# A nanobody against the sigma factor SigM

Our target is the RNA polymerase sigma factor SigM, from Enterobacteriaceae. The site we are looking at is mostly helical, with a few loop residues, and it offers both hydrophobic and charged side chains. Our binder is a nanobody of 118 residues.

Here is the target: MSKLSEQEIREMLPHLQRFALWLTRNPHAAEDLVQSCLEKAFTRERDLAARESLRSWLFSILYRQFIDGERRKRRYQRILSLFTGDENPVAASTEEMLINDDMLAMFSQLPVEQRALLLLISVEGLSYKEAAESLDIPLGTVMSRLSRARKQLQKWDEGTSSAPALRRLK

And here is the starting design: EVQLVESGGGLVQPGGSLTLSCAASGFIFIIYAMAWYRQAPGKKRELVAAILGTGNTYYMDSVKGRFTISRDNAKNSVYLQMNSLRAEDTAVYYCARHFPFETEPISWGQGTLVTVSS

Modelled complex:
């Protein structure tokens, strides 16, 4: 139906890269996610006409690709723990890839839906309706998840000592 | 610990210019709206300018066209460029942080004094 223009993609690319980095917290994973998002978008150009906006549509594809990858990753790790025993092997990865290390580590403690909403609305400027479409959730759920995200941010302000152990960058 | 540290205040002649800076730390800077407030002696603290995480800006009427707020998300810093200063701009200027989606400030700097006098 409508075609994705190179100019539209070029304009959106920095926004997709920022969202991907925000979700993955890893520059290499973020680049892979953006590539996967664009590949999917070109395969599904017909679906663009049914969306309100290009940006909410592209963000929805990117978010879905991220979630599907996370579900696959968690399933694989559960299978491994059944065969390898009882240790918690996962905790060490959060510090390796930080841009503004201290702040991204704190942010990663939020549930992924809350992280996504904060960026999409506060930084990318999506409306609540656009954010609901991008994450495939009801509008009322956007409101409740933002409220929960706000409460967590407030808890961090009140007890800043609960931040994860961080490398000091001087 | 949330910190907002203002700098750049001082004495300036009417018609002059001054740039205020606010260095922020201890929170996820990019998602918060940041603002400059001011308080003259005996007056209430009033909003001067605000800048959202989106980059959108707001100004009180008396400073429109003279003041420019900006932010640098890579440096976690907020700036207020003040041009064509008037005696009425004399005040202590405060950097403030607002929660996303809220109109009330939640964090304040200690303030920097701007005096405009001949």
């Amino acid at each position: 139906m409508s075609k994705l223009s190179e100019q539209e993609i070029r304009e959106m690319l920095p926004h997709l890269q920022r969202f991907a980095l925000w979700l993955t917290r890893n520059p290499h994973a973020a680049e892979d996610l953006v590539q996967s998002c664009l590949e999917k978008a070109f395969t599904r150009e017909r679906d663009l006409a049914a969306r309100e906006s290009l940006r909410s549509w592209l963000f929805s594809i990117l978010y879905r690709q991220f979630i599907d990858g996370e579900r696959r990753k968690r399933r694989y790790q559960r299978i491994l723990s059944l065969f390898t025993g009882d240790e918690n092997p996962v905790a060490a990865s959060t510090e390796e890839m930080l841009i503004n290390d201290d702040m991204l580590a704190m942010f990663s403690q939020l549930p992924v839906e809350q992280r996504a909403l904060l960026l999409l609305i506060s930084v990318e400027g999506l409306s609540y309706k656009e954010a609901a479409e991008s994450l495939d959730i009801p509008l009322g759920t956007v409101m409740s998840r933002l409220s929960r995200a706000r409460k967590q941010l407030q808890k961090w302000d009140e007890g800043t000592s609960s931040a994860p152990a961080l490398r000091r960058l001087k | 610990e949330v910190q907002l540290v203002e700098s750049g205040g001082g004495l300036v002649q009417p018609g002059g210019s001054l740039t205020l800076s606010c260095a922020a730390s201890g929170f996820i800077f990019i998602i918060y709206a940041m603002a400059w407030y001011r308080q003259a002696p005996g007056k209430k603290r009033e909003l001067v300018a605000a800048i959202l995480g989106t980059g959108n800006t707001y100004y009180m009427d008396s400073v429109k066209g003279r003041f420019t707020i900006s932010r640098d998300n890579a440096k976690n810093s907020v700036y207020l460029q003040m041009n064509s200063l008037r005696a009425e701009d004399t005040a202590v200027y405060y950097c403030a942080r607002h929660f996303p989606f809220e109109t009330e400030p939640i964090s304040w700097g200690q303030g920097t004094l701007v005096t405009v006098s001949s």

Every structure and outcome I describe is a computed prediction about the interface, with nothing measured. Residues are numbered sequentially along each chain, without an antibody numbering scheme.

At the start, the nanobody's CDR1 loop lies against the target around Trp22, CDR2 meets Ser122 and Val123, and CDR3 reaches Ile121 and the helix carrying Arg150, Leu153 and Asp157. Each candidate makes one or two swaps in the best binder so far, which I call the reference.

## The CDR3 loop and target Arg150

We begin with P100G and E102R together. In the starting design, the binder's Pro100 rests on target Leu153, and its Glu102 forms a salt bridge with target Arg150. I'd call this pair a heavy loser for predicted binding. The candidate has no reliable placement on the target. Probably the new arginine repels Arg150, or glycine loosens the loop, but we can't separate the two.

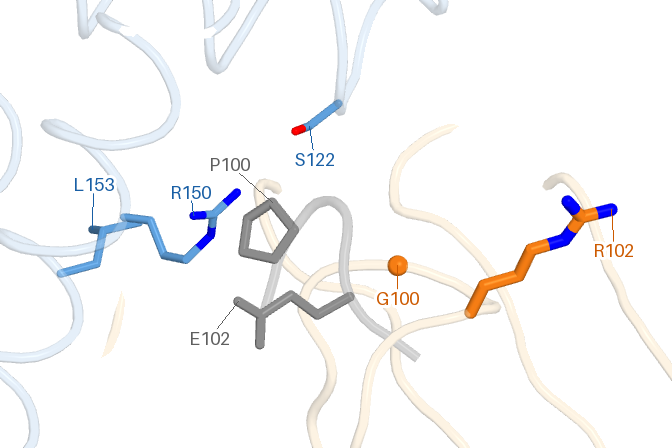
P100G and E102R are laid onto the earlier pose, with old side chains gray, new ones orange, and target Ser122, Arg150 and Leu153 blue. Each close-up shows one of several predicted models, with close polar atoms joined by dashes; the text counts only contacts that most of the models share.

## CDR1 and the surface around target Leu153

Next comes I31L, at a CDR1 isoleucine that sits against target Trp22 and Leu153. It would seem that the swap leaves predicted affinity about where it was, so the reference stands. Leucine keeps Leu153 and trades Trp22 for Phe107. Elsewhere, the backbone of binder Pro100 gains a hydrogen bond to target Arg150, while binder Thr54 loses its backbone bond to Ser122. Those changes may simply cancel.

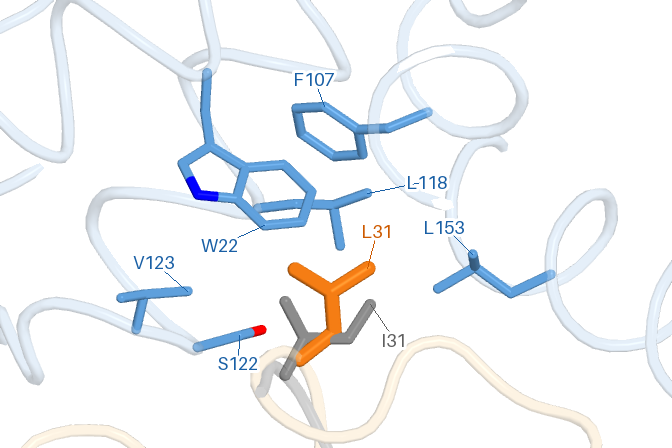
I31L is shown among target Trp22, Phe107, Leu118, Ser122, Val123 and Leu153.

Now take the same isoleucine, still against Trp22 and Leu153, and make I31V. With valine in place, computed binding falls sharply, and no trustworthy complex emerges. Valine is just one carbon smaller, which suggests that this position needs enough reach to meet the target's hydrophobic surface.

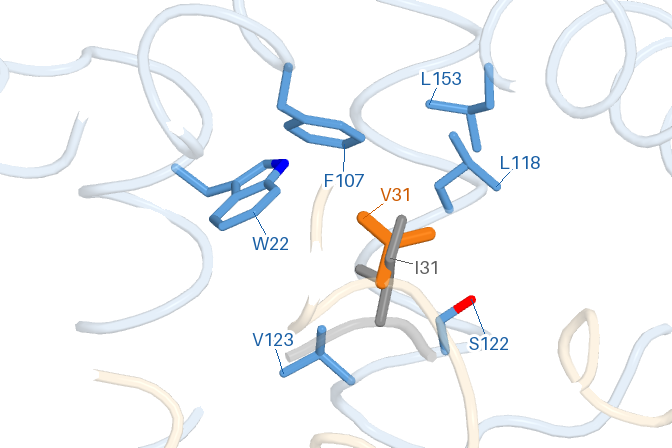
I31V is shown with target Trp22, Phe107, Leu118, Ser122, Val123 and Leu153.

Another candidate combines I31F with E102Y, changing both that isoleucine and the glutamate paired with target Arg150. With these in place, the binder plausibly binds far worse, going by the prediction. Its position on the target is again uncertain. A phenyl ring may be too bulky at 31, though removing the salt bridge could account for the result by itself.

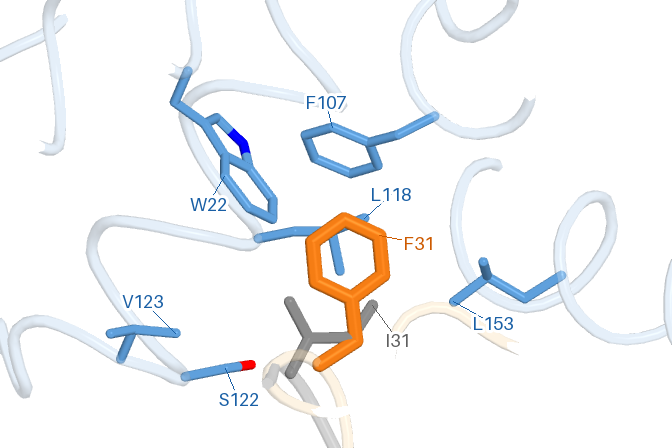
I31F is laid onto the earlier pose beside target Trp22, Phe107, Leu118, Ser122, Val123 and Leu153.

Then we have Y32N with R97Q. The binder's Tyr32 only grazes target Leu153, while Arg97, in CDR3, makes a salt bridge with target Asp157. I'd call this combination a loser for modelled binding, by a wide margin. There is no dependable structure to inspect. I suspect the missing positive charge, although shrinking the tyrosine could matter too.

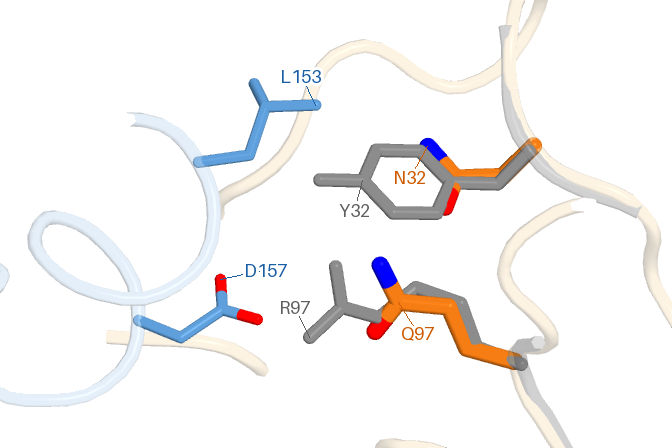
R97Q and Y32N are laid onto the earlier pose near target Leu153 and Asp157.

## CDR1, CDR2 and the hydrophobic patch

I31L now returns alongside T54N. Ile31 touches target Trp22 and Leu153, and Thr54, in CDR2, leans on target Val123 and shares a backbone hydrogen bond with Ser122. It would seem that the pair leaves predicted affinity higher, and this candidate becomes the reference.

Leu31 nestles against target Phe107, Leu118 and Leu153, and the backbone of binder Pro100 again bonds to Arg150. Since I31L alone is neutral, T54N appears to make the difference, at least in leucine's company. Yet Asn54 only brushes target Val123, Glu124 and Gly125, so its contacts here don't explain why.

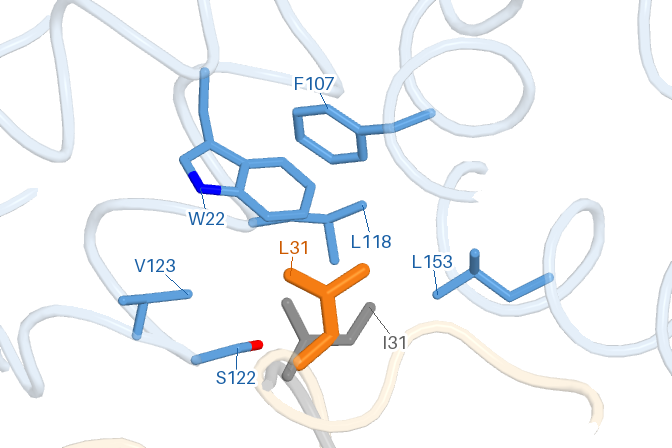
I31L appears in this candidate with target Trp22, Phe107, Leu118, Ser122, Val123 and Leu153.

Back in CDR1, we try I28Y. The reference's Ile28 sits among target Trp22, Met103, Phe107 and Trp156. With tyrosine in place, predicted binding falls steeply. The ring keeps Trp22 and Met103 but loses Phe107 and Trp156, even as binder Leu31 picks up Trp22. My reading is that a compact aliphatic group fits this cluster better than a long ring with a polar tip.

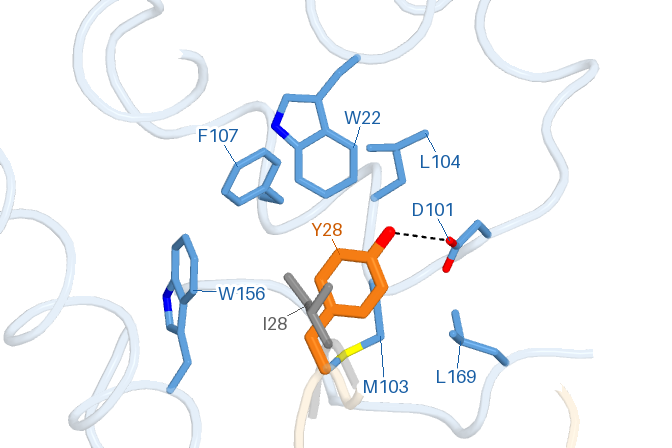
I28Y is shown with target residues including Trp22, Met103, Phe107 and Trp156.

## Around target Ile121 and Ser122

Consider R97N with F101L, both in CDR3. Arg97 pairs with target Asp157, and Phe101 presses on target Ile121. With these swaps, the modelled binder plausibly binds much worse. It can't be placed with any confidence. This is another loss that involves neutralizing position 97, but the missing aromatic ring may share the blame.

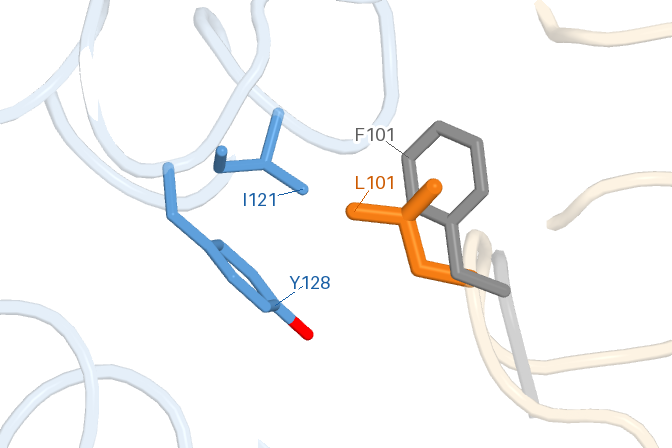
F101L is shown beside target Ile121 and Tyr128.

L31V changes the leucine that now contacts target Phe107, Leu118 and Leu153. I'd call it a big loser for predicted binding. Valine merely skims Phe107, Ser122, Val123 and Leu153, and closer contact between binder Asn54 and Val123 doesn't compensate. The shorter side chain apparently leaves the patch underfilled.

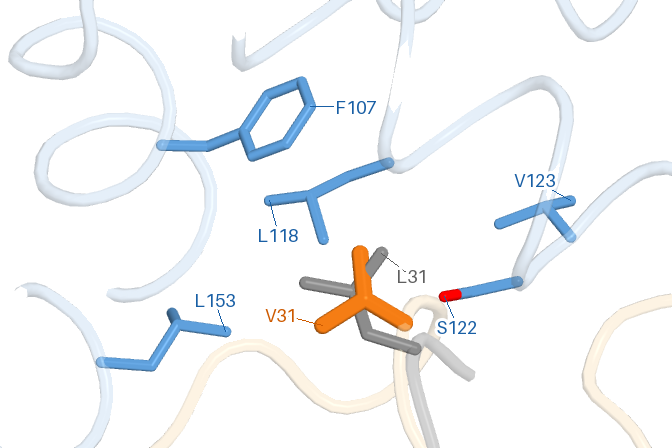
L31V is shown among target Phe107, Leu118, Ser122, Val123 and Leu153.

In CDR3 again, we pair P100V with T103D. Pro100 lies against target Ser122 and bonds through its backbone to Arg150, while Thr103 has no lasting contact. It would seem that these swaps leave computed affinity higher, and both go into the reference.

Val100 keeps proline's contacts, and Asp103 finds no steady partner either. The gains turn up elsewhere, with binder Phe101 meeting target Leu126 and binder Asn54 settling on Val123. Perhaps the loop seats itself a little differently, but I can't credit either swap alone.

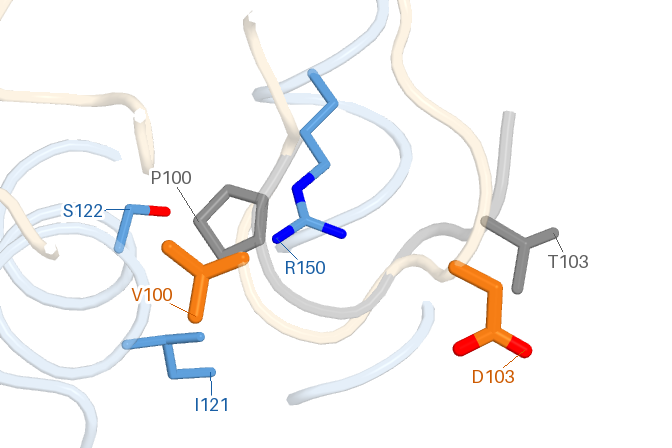
P100V and T103D are shown with target Ile121, Ser122 and Arg150.

## CDR1 and CDR2 around target Val123 and Asp157

Our next candidate carries F27K in CDR1 and L52M in CDR2. Both old residues make only glancing contact, Phe27 with target Met103 and Asp157, and Leu52 with target Gly125. With the pair in place, predicted binding falls.

Lys27 rests on Thr160 and bonds through its backbone to Asp157, while Met52 stays in light contact. Binder Tyr32 also gains a hydrogen bond to Asp157, and Leu31 reaches Trp22. However, binder Ile28 loses Trp22, and Asn54 gives up its packing on target Glu124 and bonds to Val123 by side chain instead of backbone. Those disturbances may outweigh the additions.

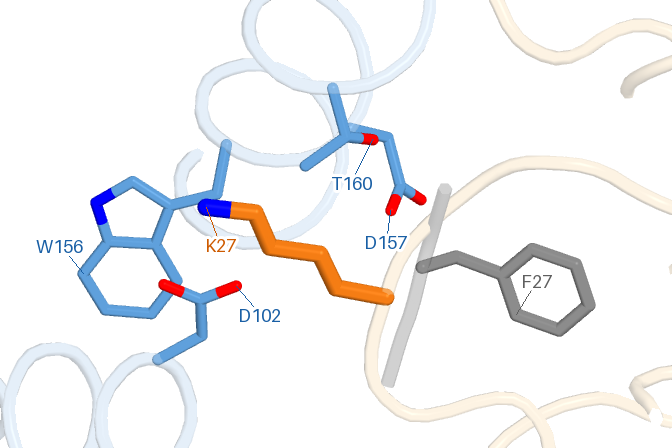
F27K is shown near target Asp102, Trp156, Asp157 and Thr160.

What about Y32R with N54G? Tyr32 grazes target Leu153 and Asp157. In the current reference, Asn54 lies against target Val123 and Glu124 and hydrogen-bonds to the backbone of each. With both swaps, the binder plausibly binds worse, as computed.

Arg32 contacts Leu153 and forms a salt bridge with Asp157, while Gly54 keeps the Val123 bond and adds one to target Arg18. But asparagine's packing is gone, and despite some other new contacts, CDR3 loses its hold on target Ile121 and Gln154 and its backbone bond to Arg150. An extra salt bridge apparently can't pay for all that.

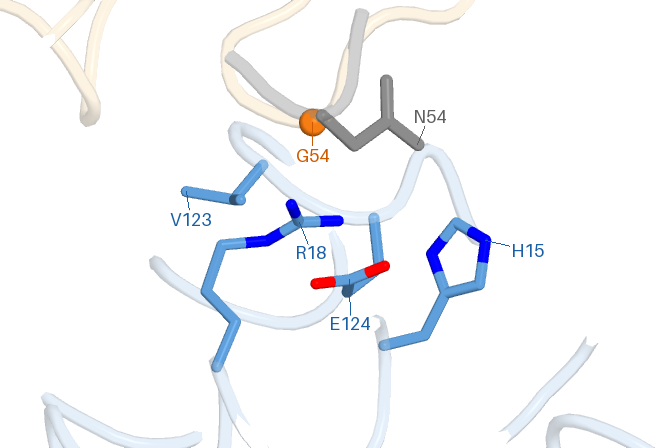
N54G is shown with target His15, Arg18, Val123 and Glu124.

I30R replaces a CDR1 isoleucine that touches target Trp22 and Val123. I'd call it a severe loser for predicted binding, and no convincing bound arrangement appears. The likely trouble is putting a charge on a hydrophobic surface, with the target's own Arg18 nearby.

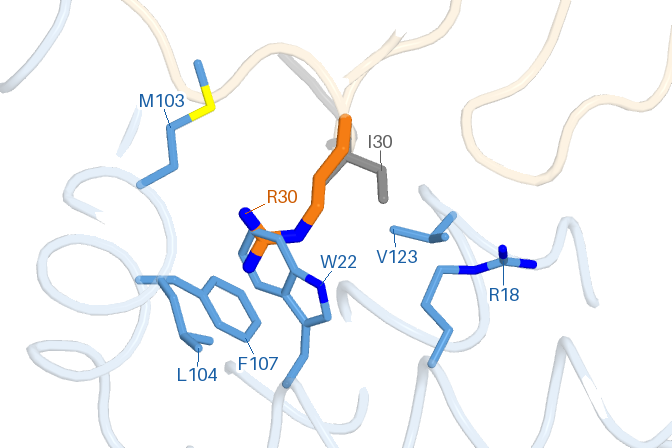
I30R is laid onto the earlier pose among target residues including Arg18, Trp22 and Val123.

Now we try L52I, at the CDR2 leucine that just brushes target Gly125. It would seem that this swap leaves modelled affinity higher, so we carry it forward. Ile52 lightly touches target Ser122, Val123, Glu124 and Gly125. Branching closer to the backbone may steady CDR2 along that stretch, though such faint contacts don't establish a cause.

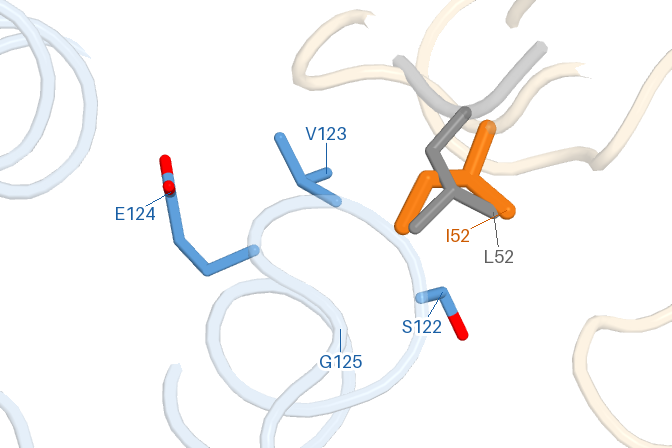
L52I is shown beside target Ser122, Val123, Glu124 and Gly125.

## Along the target from Arg150 to Thr160

On this new reference, L31V comes up again, with leucine still against target Phe107, Leu118 and Leu153. With valine in place, predicted binding falls. Only Leu153 remains of those partners, and although binder Tyr32 now leans on it too, binder Ile28 loses target Trp22. As in the earlier backgrounds, valine looks too short.

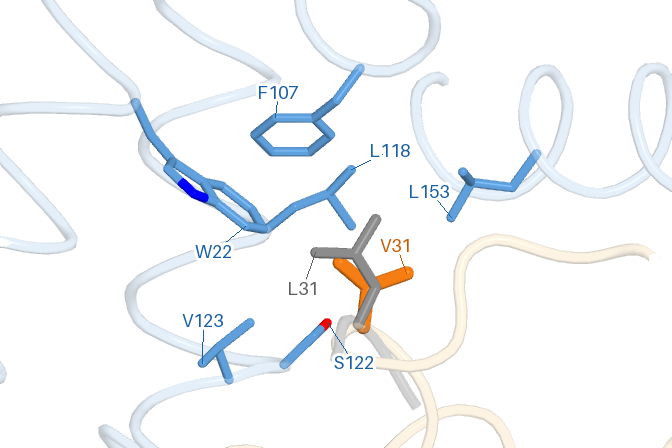
L31V is shown with target Trp22, Phe107, Leu118, Ser122, Val123 and Leu153.

E102I changes just the CDR3 glutamate that pairs with target Arg150. Here the prediction is that the binder plausibly binds far worse. Isoleucine finds no stable contact, binder Val100 loses both Ser122 and its bond to Arg150, and binder Phe101 comes off Ile121. I infer that the salt bridge helps hold the neighboring part of CDR3 in position.

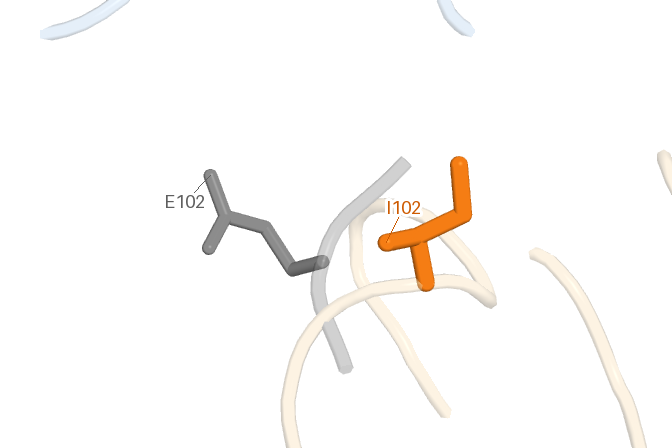
E102I is shown with the old binder laid onto the new pose and no target residue near enough to draw.

G26N adds a side chain to a CDR1 glycine whose backbone hydrogen-bonds to target Thr160. I'd call it about neutral for predicted binding, and the reference keeps glycine. Asn26 loses that bond and makes passing contact with target Met103 and Asp157, which suggests some tolerance at this edge.

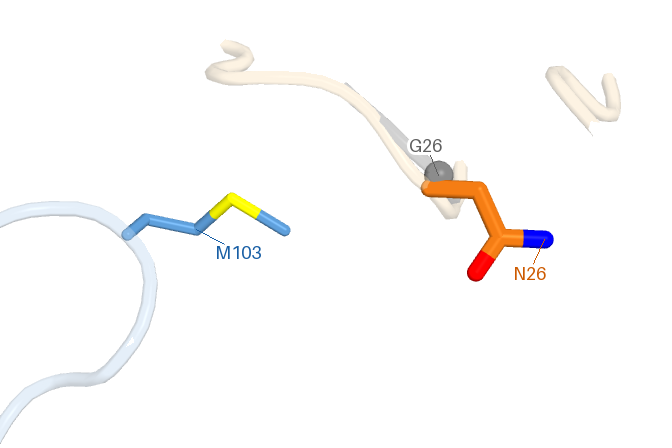
G26N is shown near target Met103.

R97K replaces the CDR3 arginine that forms the salt bridge with target Asp157. It would seem that lysine leaves computed affinity roughly where it was, so arginine stays. Lys97 preserves the bridge, and binder Tyr32 gains a hydrogen bond to the same aspartate. Set beside the glutamine and asparagine candidates, this suggests that positive charge matters more than which side chain supplies it.

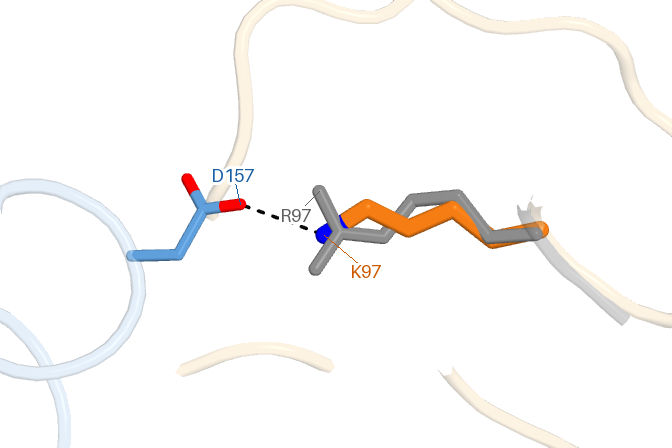
R97K is shown with target Asp157.

## The whole interface

The best design overall is the L52I candidate, which also carries I31L, T54N, P100V and T103D. It is predicted to bind far better than the start, and its interface is modelled with confidence.

Here is its sequence: EVQLVESGGGLVQPGGSLTLSCAASGFIFILYAMAWYRQAPGKKRELVAAIIGNGNTYYMDSVKGRFTISRDNAKNSVYLQMNSLRAEDTAVYYCARHFVFEDEPISWGQGTLVTVSS

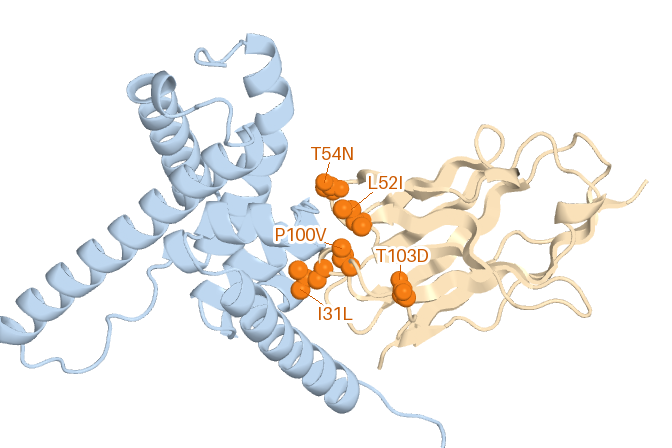
The final complex has the target in pale blue and the binder in pale orange, with side chains that differ from the start as orange spheres.

So what does this target want? In CDR1, the predictions favor aliphatic side chains of closely matched size: isoleucines at 28 and 30 around target Trp22, and leucine at 31, reaching Phe107, Leu118 and Leu153. In CDR3 they favor complementary charges, with arginine or lysine at 97 for target Asp157 and glutamate at 102 for target Arg150.

Between those charges, binder Phe99 lies on Arg150 and Gln154, and Phe101 on Ile121, Leu126 and Tyr128, though neither is tested alone. The binder's Val100 and Asp103 are favored as a pair. In CDR2, the preference is for isoleucine at 52 and asparagine at 54, which hydrogen-bonds to the target backbone at Val123 and Glu124.

The predictions argue against valine at 31, tyrosine at 28, arginine at 30, and giving up either salt bridge. They also suggest caution with swaps that add polar contacts at the expense of packing that is already there.